Side-chain changes in a nanobody modelled against an oyster MAM domain-containing protein

The starting design is a 119-residue nanobody set against a MAM domain-containing protein from Ostreidae. All structures and binding outcomes here come from computation, not measurement.

Target: MLEFVLQSYFGIGPSQGSYYAVFTSSSTTQQYAFLVAEAYLPEFSVRVTFDYTTYGTGKVYFSYGQGETTRYTSLFNSSGDNKVWKTASATIPAGKKSFYYFTGYAGGNGFGVVAIDNVRVTQL

Starting design: QVQLVESGGGLVQAGGSLRLSCAASGSTLNTVLMGWYRQAPGKQRELVATIHGEDIKDYADSVKGRFTISRDNAKNTVYLQMNSLKPEDTAVYYCRHTRLIGGRARDYWGQGTQVTVSS

In silico complex, binder last:
Amino acid sequence: MLEFVLQSYFGIGPSQGSYYAVFTSSSTTQQYAFLVAEAYLPEFSVRVTFDYTTYGTGKVYFSYGQGETTRYTSLFNSSGDNKVWKTASATIPAGKKSFYYFTGYAGGNGFGVVAIDNVRVTQL
Amino acid sequence: QVQLVESGGGLVQAGGSLRLSCAASGSTLNTVLMGWYRQAPGKQRELVATIHGEDIKDYADSVKGRFTISRDNAKNTVYLQMNSLKPEDTAVYYCRHTRLIGGRARDYWGQGTQVTVSS
Repeated sequence: MLEFVLQSYFGIGPSQGSYYAVFTSSSTTQQYAFLVAEAYLPEFSVRVTFDYTTYGTGKVYFSYGQGETTRYTSLFNSSGDNKVWKTASATIPAGKKSFYYFTGYAGGNGFGVVAIDNVRVTQL
Repeated sequence: QVQLVESGGGLVQAGGSLRLSCAASGSTLNTVLMGWYRQAPGKQRELVATIHGEDIKDYADSVKGRFTISRDNAKNTVYLQMNSLKPEDTAVYYCRHTRLIGGRARDYWGQGTQVTVSS
């Protein structure tokens, strides 16, 4: 049962507009963890922008769901080990009870890291 | 309260095929990730395949091209089609669901089903 460890990048709370979350594993069994948005998104269409980095066996996915039934759609997945911060964005269509989450993988065949930072939501 | 039951294991000759099933006792709503793991005697449990949502699939390198994960929401069931089986695929296979409940991830595991591949 592994989780992302939240670290404040610019202070405490979402009023800063940034998060720094890290998931690591050196387990011989690949592990995964979720970082779930704290609240539902506004009902209009939004763009979610975030920074990410991976190392070793690390992989990260960005997904969203809407409503009481969860049709979860993956909008982003990382490719390759890069050890540098990159910026990505994805559009979540207008809908009720919209939320997003990240899935991180690490371990299995060596040490891995997933880090997520600076998550921002803008109205479209 | 969610129970996962694997089935479809058994003894098969190398080169053969098996289809594992994992039925959930409740709705698969809120299930964000389904996966198959395996554990051979004296070894650690390893991830075999995952499916995110409806159709985003990922596989361990050792099974790519041979195994296919799929899901059927109407039957609350996830499948692992295993083709071109090899003796090193011998293991107990476990199903795992991850559900988001109240903004937290919760994991559910099946009891396991034995797959034995003879040479």

Numbering is sequential along each chain. The binder lies across aromatic target strands, with CDR1 residues Val32 and Leu33 and CDR3 residues Thr98 and Ala105 gathered around target Phe34. In CDR2, His52 and Ile56 rest on target Tyr61, while Glu54 and Asp58 form salt bridges. Each candidate is made from, and compared with, the best design so far, called the reference. Mutations always refer to the binder.

1. It would seem that Leu33Phe/Ala105Leu leaves predicted affinity lower. Both original residues touch target Phe34, and Leu33 also meets target Tyr32. The candidate has no reliable pose, and two larger side chains may crowd this patch.

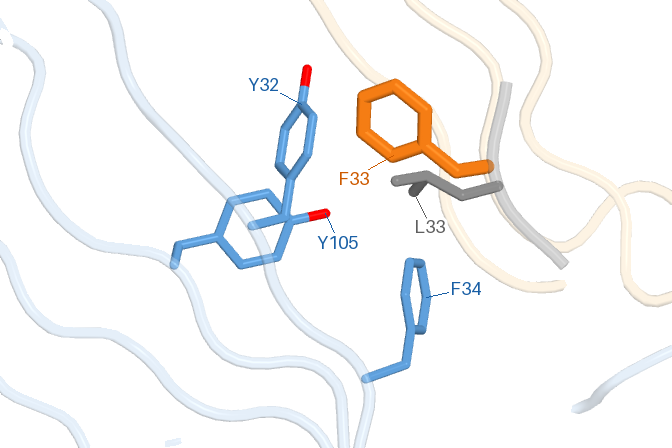
Leu33Phe beside target Tyr32, Phe34 and Tyr105, with the old side chain gray, the new orange and target residues blue. In every panel, a dashed line is a polar contact in that particular model; a bond that most other predictions lack is treated as absent in the text.

2. For Leu29Lys/Val32Ile/Leu33Ala, predicted binding holds. Lys29 trades target Thr69 for a salt bridge with Glu68, Ile32 keeps valine's three aromatic partners, and Ala33 retains target Phe34 but loses Tyr32. Gains and losses may cancel, and the reference stands.

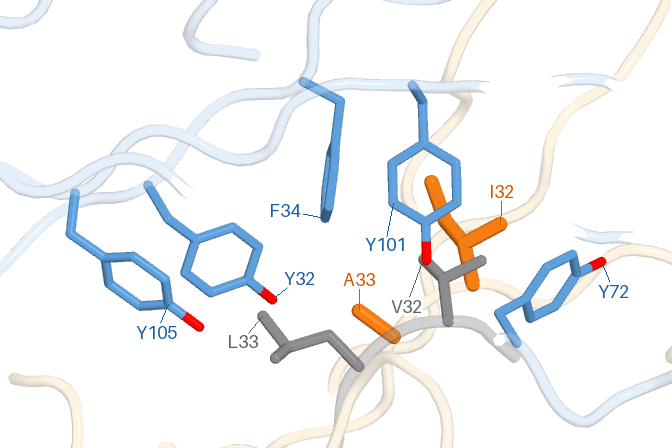
Val32Ile and Leu33Ala with target Tyr32, Phe34, Tyr72 and Tyr101.

3. Under Glu54Tyr, computed affinity moves downward. Tyrosine cannot reproduce glutamate's salt bridge with target Arg71, and no dependable pose emerges. At this stage, that charge pair may help anchor CDR2.

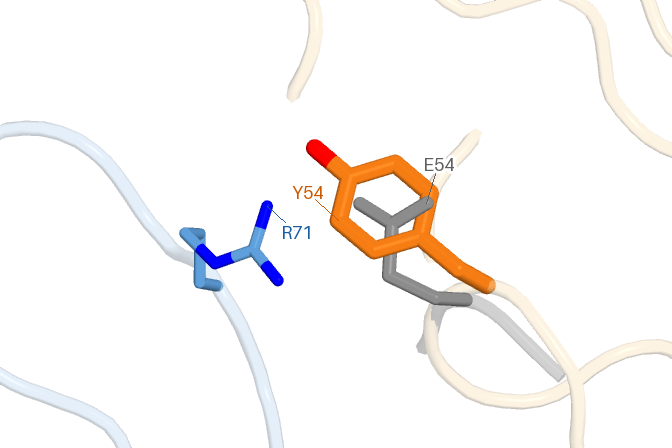
Glu54Tyr, overlaid on the reference pose, near target Arg71.

4. The binding outlook for Thr50Ile is predicted to be neutral. This CDR2 threonine only grazes target Tyr105, whereas isoleucine packs against it. The added contact brings no evident benefit, so threonine stays.

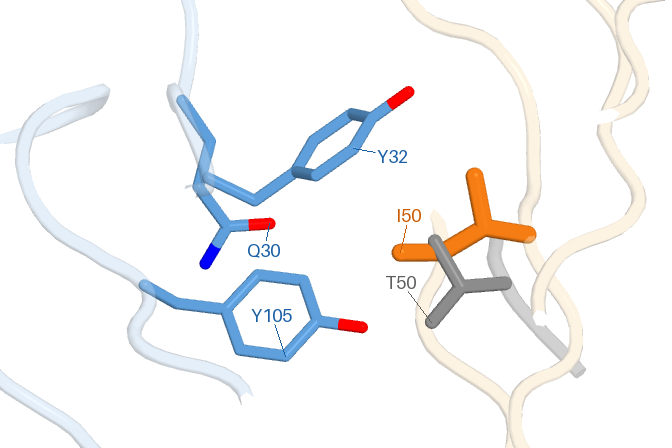
Thr50Ile with target Gln30, Tyr32 and Tyr105.

5. Thr31Lys appears to leave modelled affinity lower. The CDR1 threonine brushes target Thr70 and Tyr72, and the lysine candidate cannot be placed with confidence. A positive charge near target Arg71 may be unwelcome.

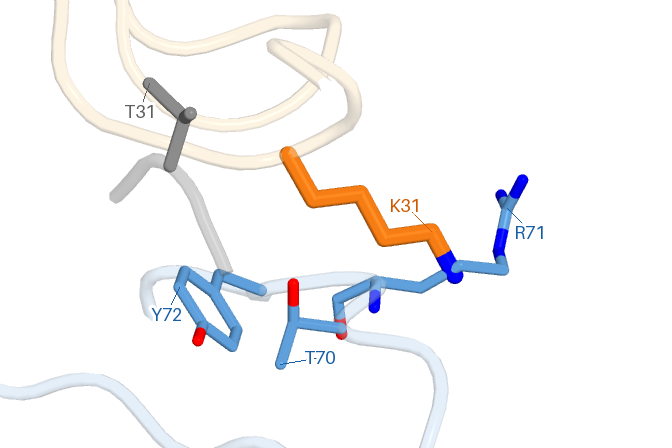
Thr31Lys, overlaid on the reference pose, near target Thr70, Arg71 and Tyr72.

6. With Asp58Asn/Thr98Ile, predicted binding worsens. The pair removes the charge that pairs with target Lys59 and enlarges a residue lying on target Phe34. Without a trustworthy pose, this candidate cannot separate their effects.

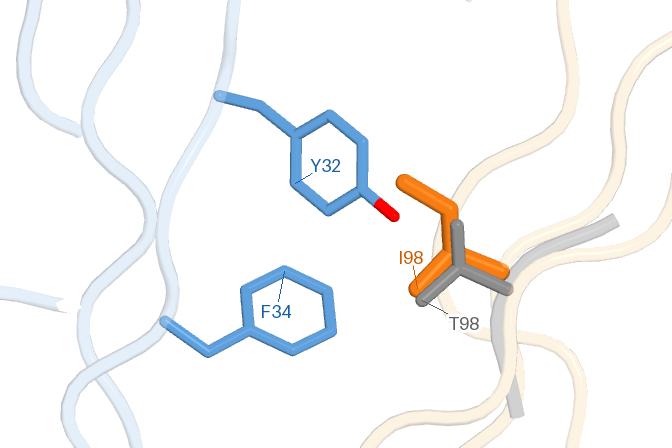
Thr98Ile with target Tyr32 and Phe34.

7. Under Thr31Ile, expected affinity hardly moves, and the reference is kept. A backbone hydrogen bond to target Tyr72 replaces glancing contact. Position 31 apparently accepts an uncharged, branched side chain more readily than lysine.

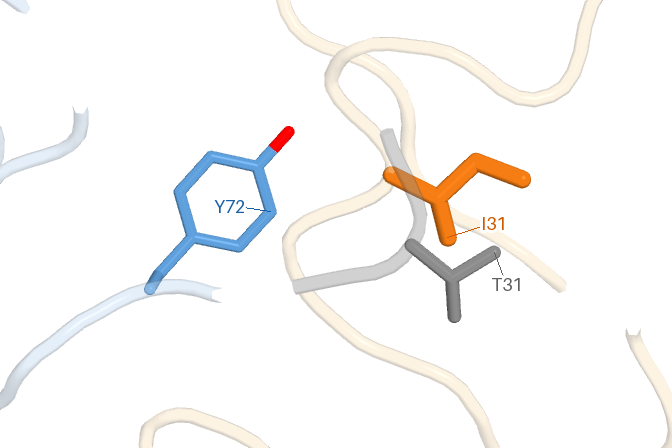
Thr31Ile beside target Tyr72.

8. For Asn30Ser/Thr50Trp/Asp58Arg, the computed outlook is negative, with no convincing pose. Asn30 and Thr50 originally touch the target only lightly. Tryptophan adds considerable bulk, and arginine puts a positive charge opposite target Lys59, aspartate's former partner, so either could be responsible.

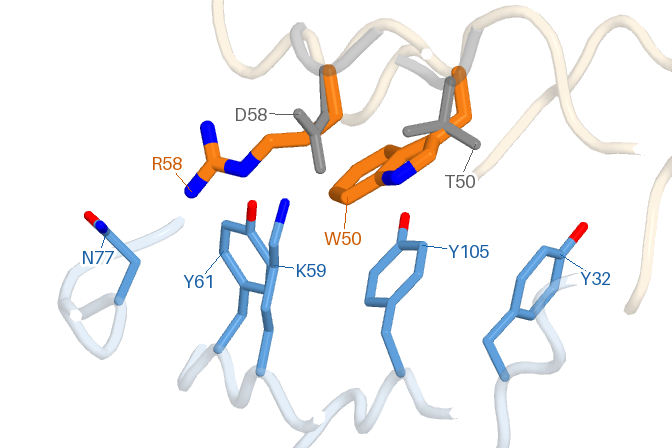
Asp58Arg and Thr50Trp, overlaid on the reference pose, with target Tyr32, Lys59, Tyr61 and Tyr105.

9. Gly53Asp/Arg106Ile seems to leave predicted affinity higher, and this candidate becomes the reference. Where glycine skims target Tyr72, aspartate packs against Tyr72 and Ser74 and hydrogen-bonds to Ser63 and Tyr101. A carboxylate suits these hydroxyl groups. Position 106 in CDR3 makes no lasting contact either way, but an indirect contribution remains possible.

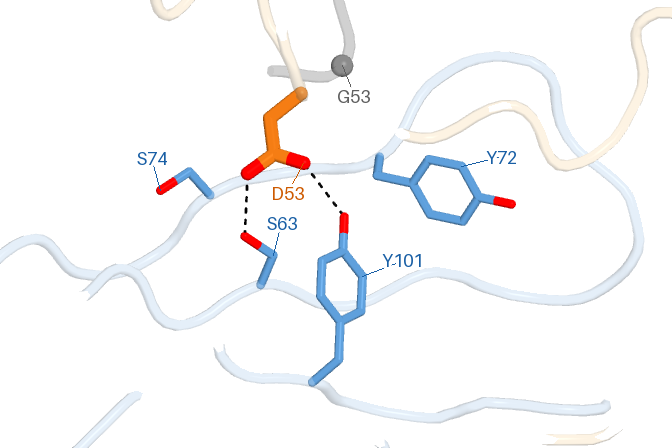
Gly53Asp among target Ser63, Tyr72, Ser74 and Tyr101.

10. With Asp53Asn/Leu100Ile, modelled binding holds, and neither mutation is kept. Asn53 loses both of aspartate's hydrogen bonds, while Ile100 in CDR3 adds target Val36 to its contacts with Phe99 and Tyr101. The extra packing may offset the polar loss.

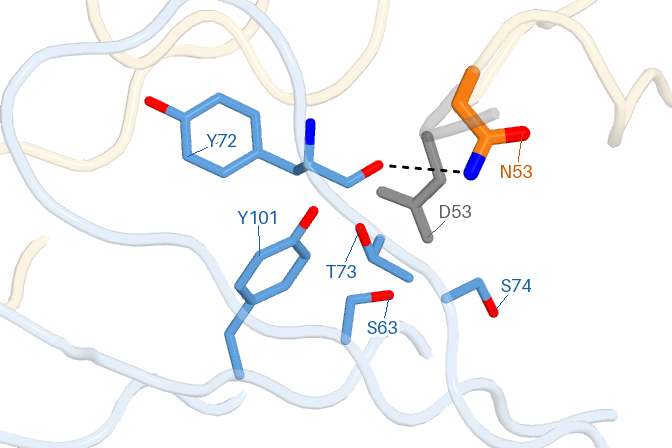
Asp53Asn with target Ser63, Tyr72, Ser74 and Tyr101.

11. Under Leu33His/Leu100Trp, predicted affinity falls. His33 keeps leucine's partners and adds a hydrogen bond to target Tyr105. Trp100 reaches target Val36, Ala39 and Tyr40 but leaves Tyr101, and binder Ala105 loses target Phe34. The large ring may displace CDR3, although histidine could also carry a cost.

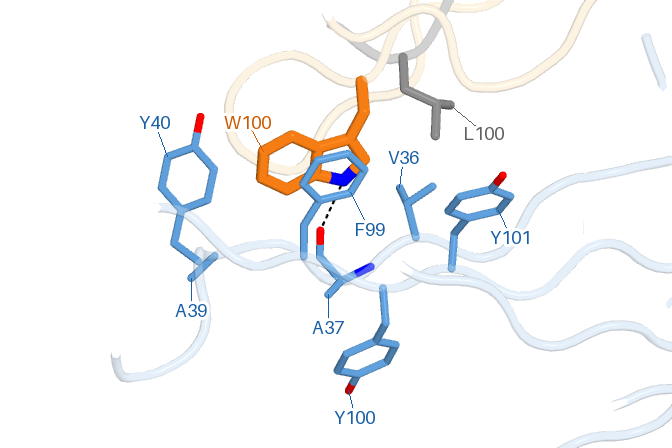
Leu100Trp with target Val36, Ala39, Tyr40, Phe99 and Tyr101.

12. The predicted outlook for Asp58Asn is positive, and it enters the reference. Asparagine gives up the salt bridge to target Lys59, hydrogen-bonds to Gln30 and stays against Tyr105. A neutral amide may suit this partly aromatic setting better than a charge. The result casts suspicion on Thr98Ile in candidate 6, though the background differs.

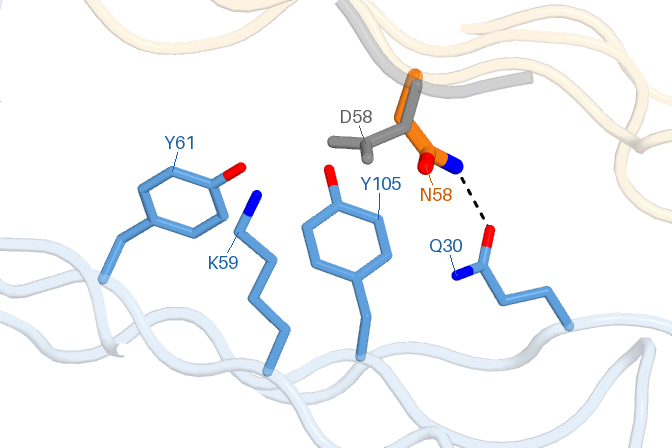
Asp58Asn with target Gln30, Lys59, Tyr61 and Tyr105.

13. It would seem that Leu29Gly/Asp53Arg leaves computed affinity far lower, with no credible pose. Glycine removes the side chain resting on target Glu68 and Thr69. Arginine is probably too long for aspartate's place between target Ser63 and Tyr101.

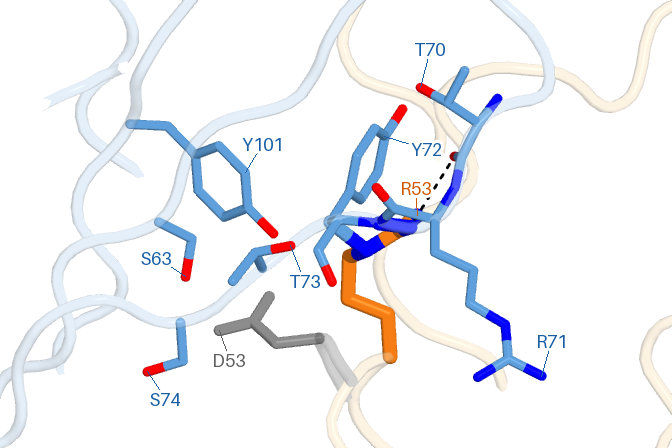
Asp53Arg with target Ser63, Arg71, Tyr72, Ser74 and Tyr101.

14. With Asp53Lys/Glu54Val/Leu100Val, predicted binding worsens sharply, and the pose is again uncertain. The mutations reverse the charge at 53, remove the salt bridge to target Arg71 and shorten a side chain lying on target Val36 and Tyr101. A long cation at 53 is the feature shared with candidate 13, although neither isolates it.

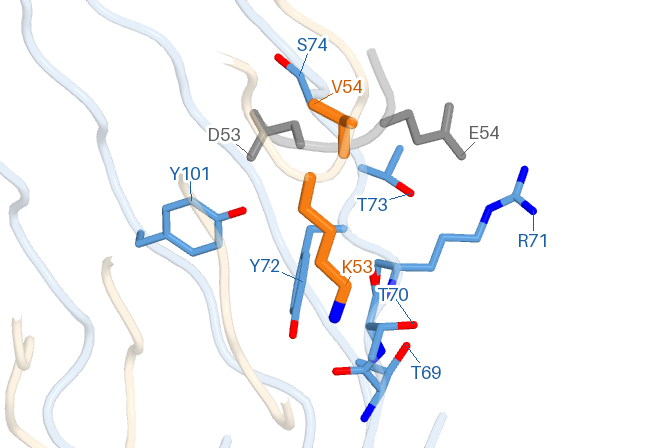
Asp53Lys and Glu54Val, overlaid on the reference pose, with target Arg71, Tyr72, Ser74 and Tyr101.

15. Under Glu54Tyr/Leu100Ile/Gly103Leu, modelled affinity moves upward, and all three are carried forward. Glycine scarcely meets the target, whereas Leu103 in CDR3 covers Val36, Ala39, Tyr40 and Phe99. Ile100 also gains target Phe99. Tyr54 stays against target Arg71 but loses glutamate's salt bridge and its backbone bond to Tyr72. Since Glu54Tyr alone fares worse in candidate 3, the new hydrophobic packing, or the mutations adopted since, may make that charge pair dispensable.

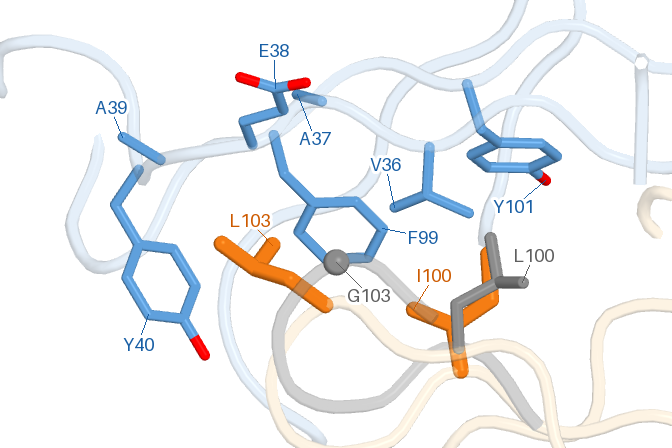
Leu100Ile and Gly103Leu with target Val36, Ala39, Tyr40, Phe99 and Tyr101.

16. For Ile56Leu/Leu103Val, the computed outlook is strongly negative. Leu56 still meets target Tyr61, but binder His52 loses that ring and Asp53 loses its bond to target Ser63. The shorter Val103 leaves target Val36 and Phe99 and touches only the loop from Ala37 to Tyr40. Reduced reach in CDR3 and a disturbed CDR2 may both matter.

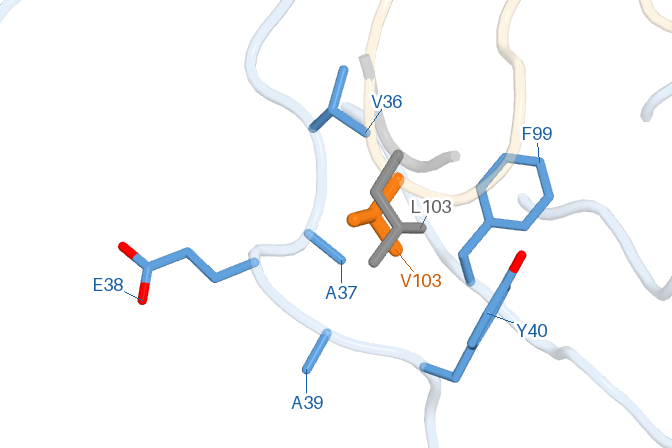
Leu103Val with target Val36, Ala37, Glu38, Ala39, Tyr40 and Phe99.

17. His52Leu/Lys57Ile appears to leave predicted affinity higher, giving a new reference. Leu52 keeps target Tyr61 and exchanges histidine's packing and hydrogen bond with Tyr105 for contact with Phe34 and Thr103. Binder Thr50 and Asn58 now hydrogen-bond to target Tyr32. Leucine plausibly fits this largely nonpolar surface better, while position 57 makes no persistent contact and its contribution is unresolved.

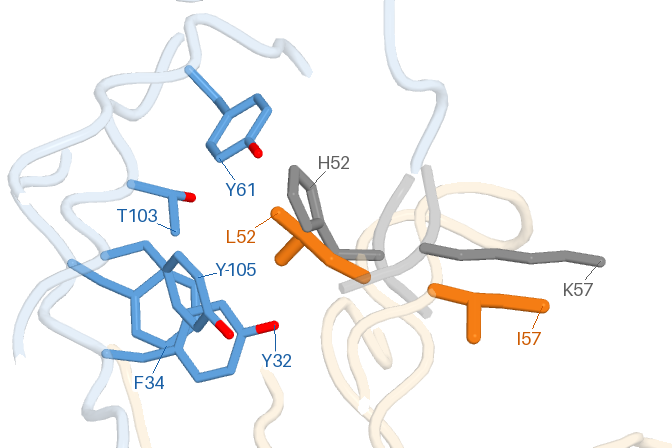
His52Leu and Lys57Ile with target Tyr32, Phe34, Tyr61, Thr103 and Tyr105.

Candidate 17 is the best overall, with a confidently modelled interface and predicted binding far better than that of the starting design. It carries His52Leu/Gly53Asp/Glu54Tyr/Lys57Ile/Asp58Asn/Leu100Ile/Gly103Leu/Arg106Ile.

Final design: QVQLVESGGGLVQAGGSLRLSCAASGSTLNTVLMGWYRQAPGKQRELVATILDYDIINYADSVKGRFTISRDNAKNTVYLQMNSLKPEDTAVYYCRHTRIIGLRAIDYWGQGTQVTVSS

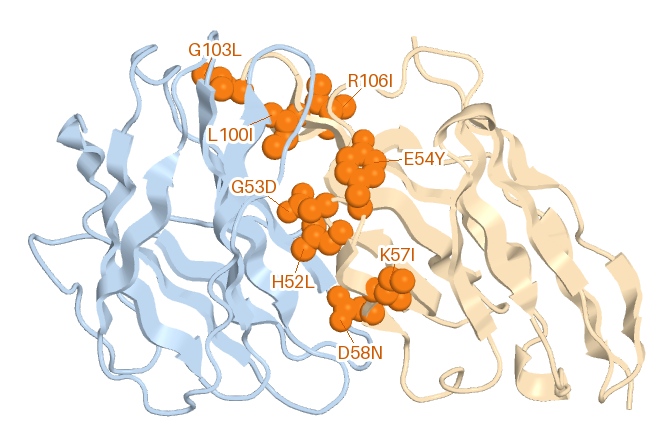
The final complex, with the target pale blue, the binder pale orange and mutated side chains as orange spheres.

The predictions favor a binder that covers the target's aromatic strands with modestly sized side chains. Binder Val32, Leu33, Leu52, Thr98 and Ala105 surround target Phe34, and Leu52 and Ile56 cover Tyr61. In CDR3, isoleucine at 100 and leucine at 103 suit the hydrophobic patch around target Val36 and Phe99, with Leu103 reaching Tyr40.

The favored polar residues are short: aspartate at 53 for the hydroxyls of target Ser63 and Tyr101, and asparagine at 58, which joins Thr50 in bonding to target Tyr32. Neither starting salt bridge survives in the final design.

The predictions disfavor lysine at 31 and, without the other adopted mutations, tyrosine at 54. On evidence from combined mutations only, they also argue against long positive side chains at 53 or 58, rings at 33, tryptophan at 50 or 100, added bulk at 98 or 105, and shortening Leu103 or replacing Ile56.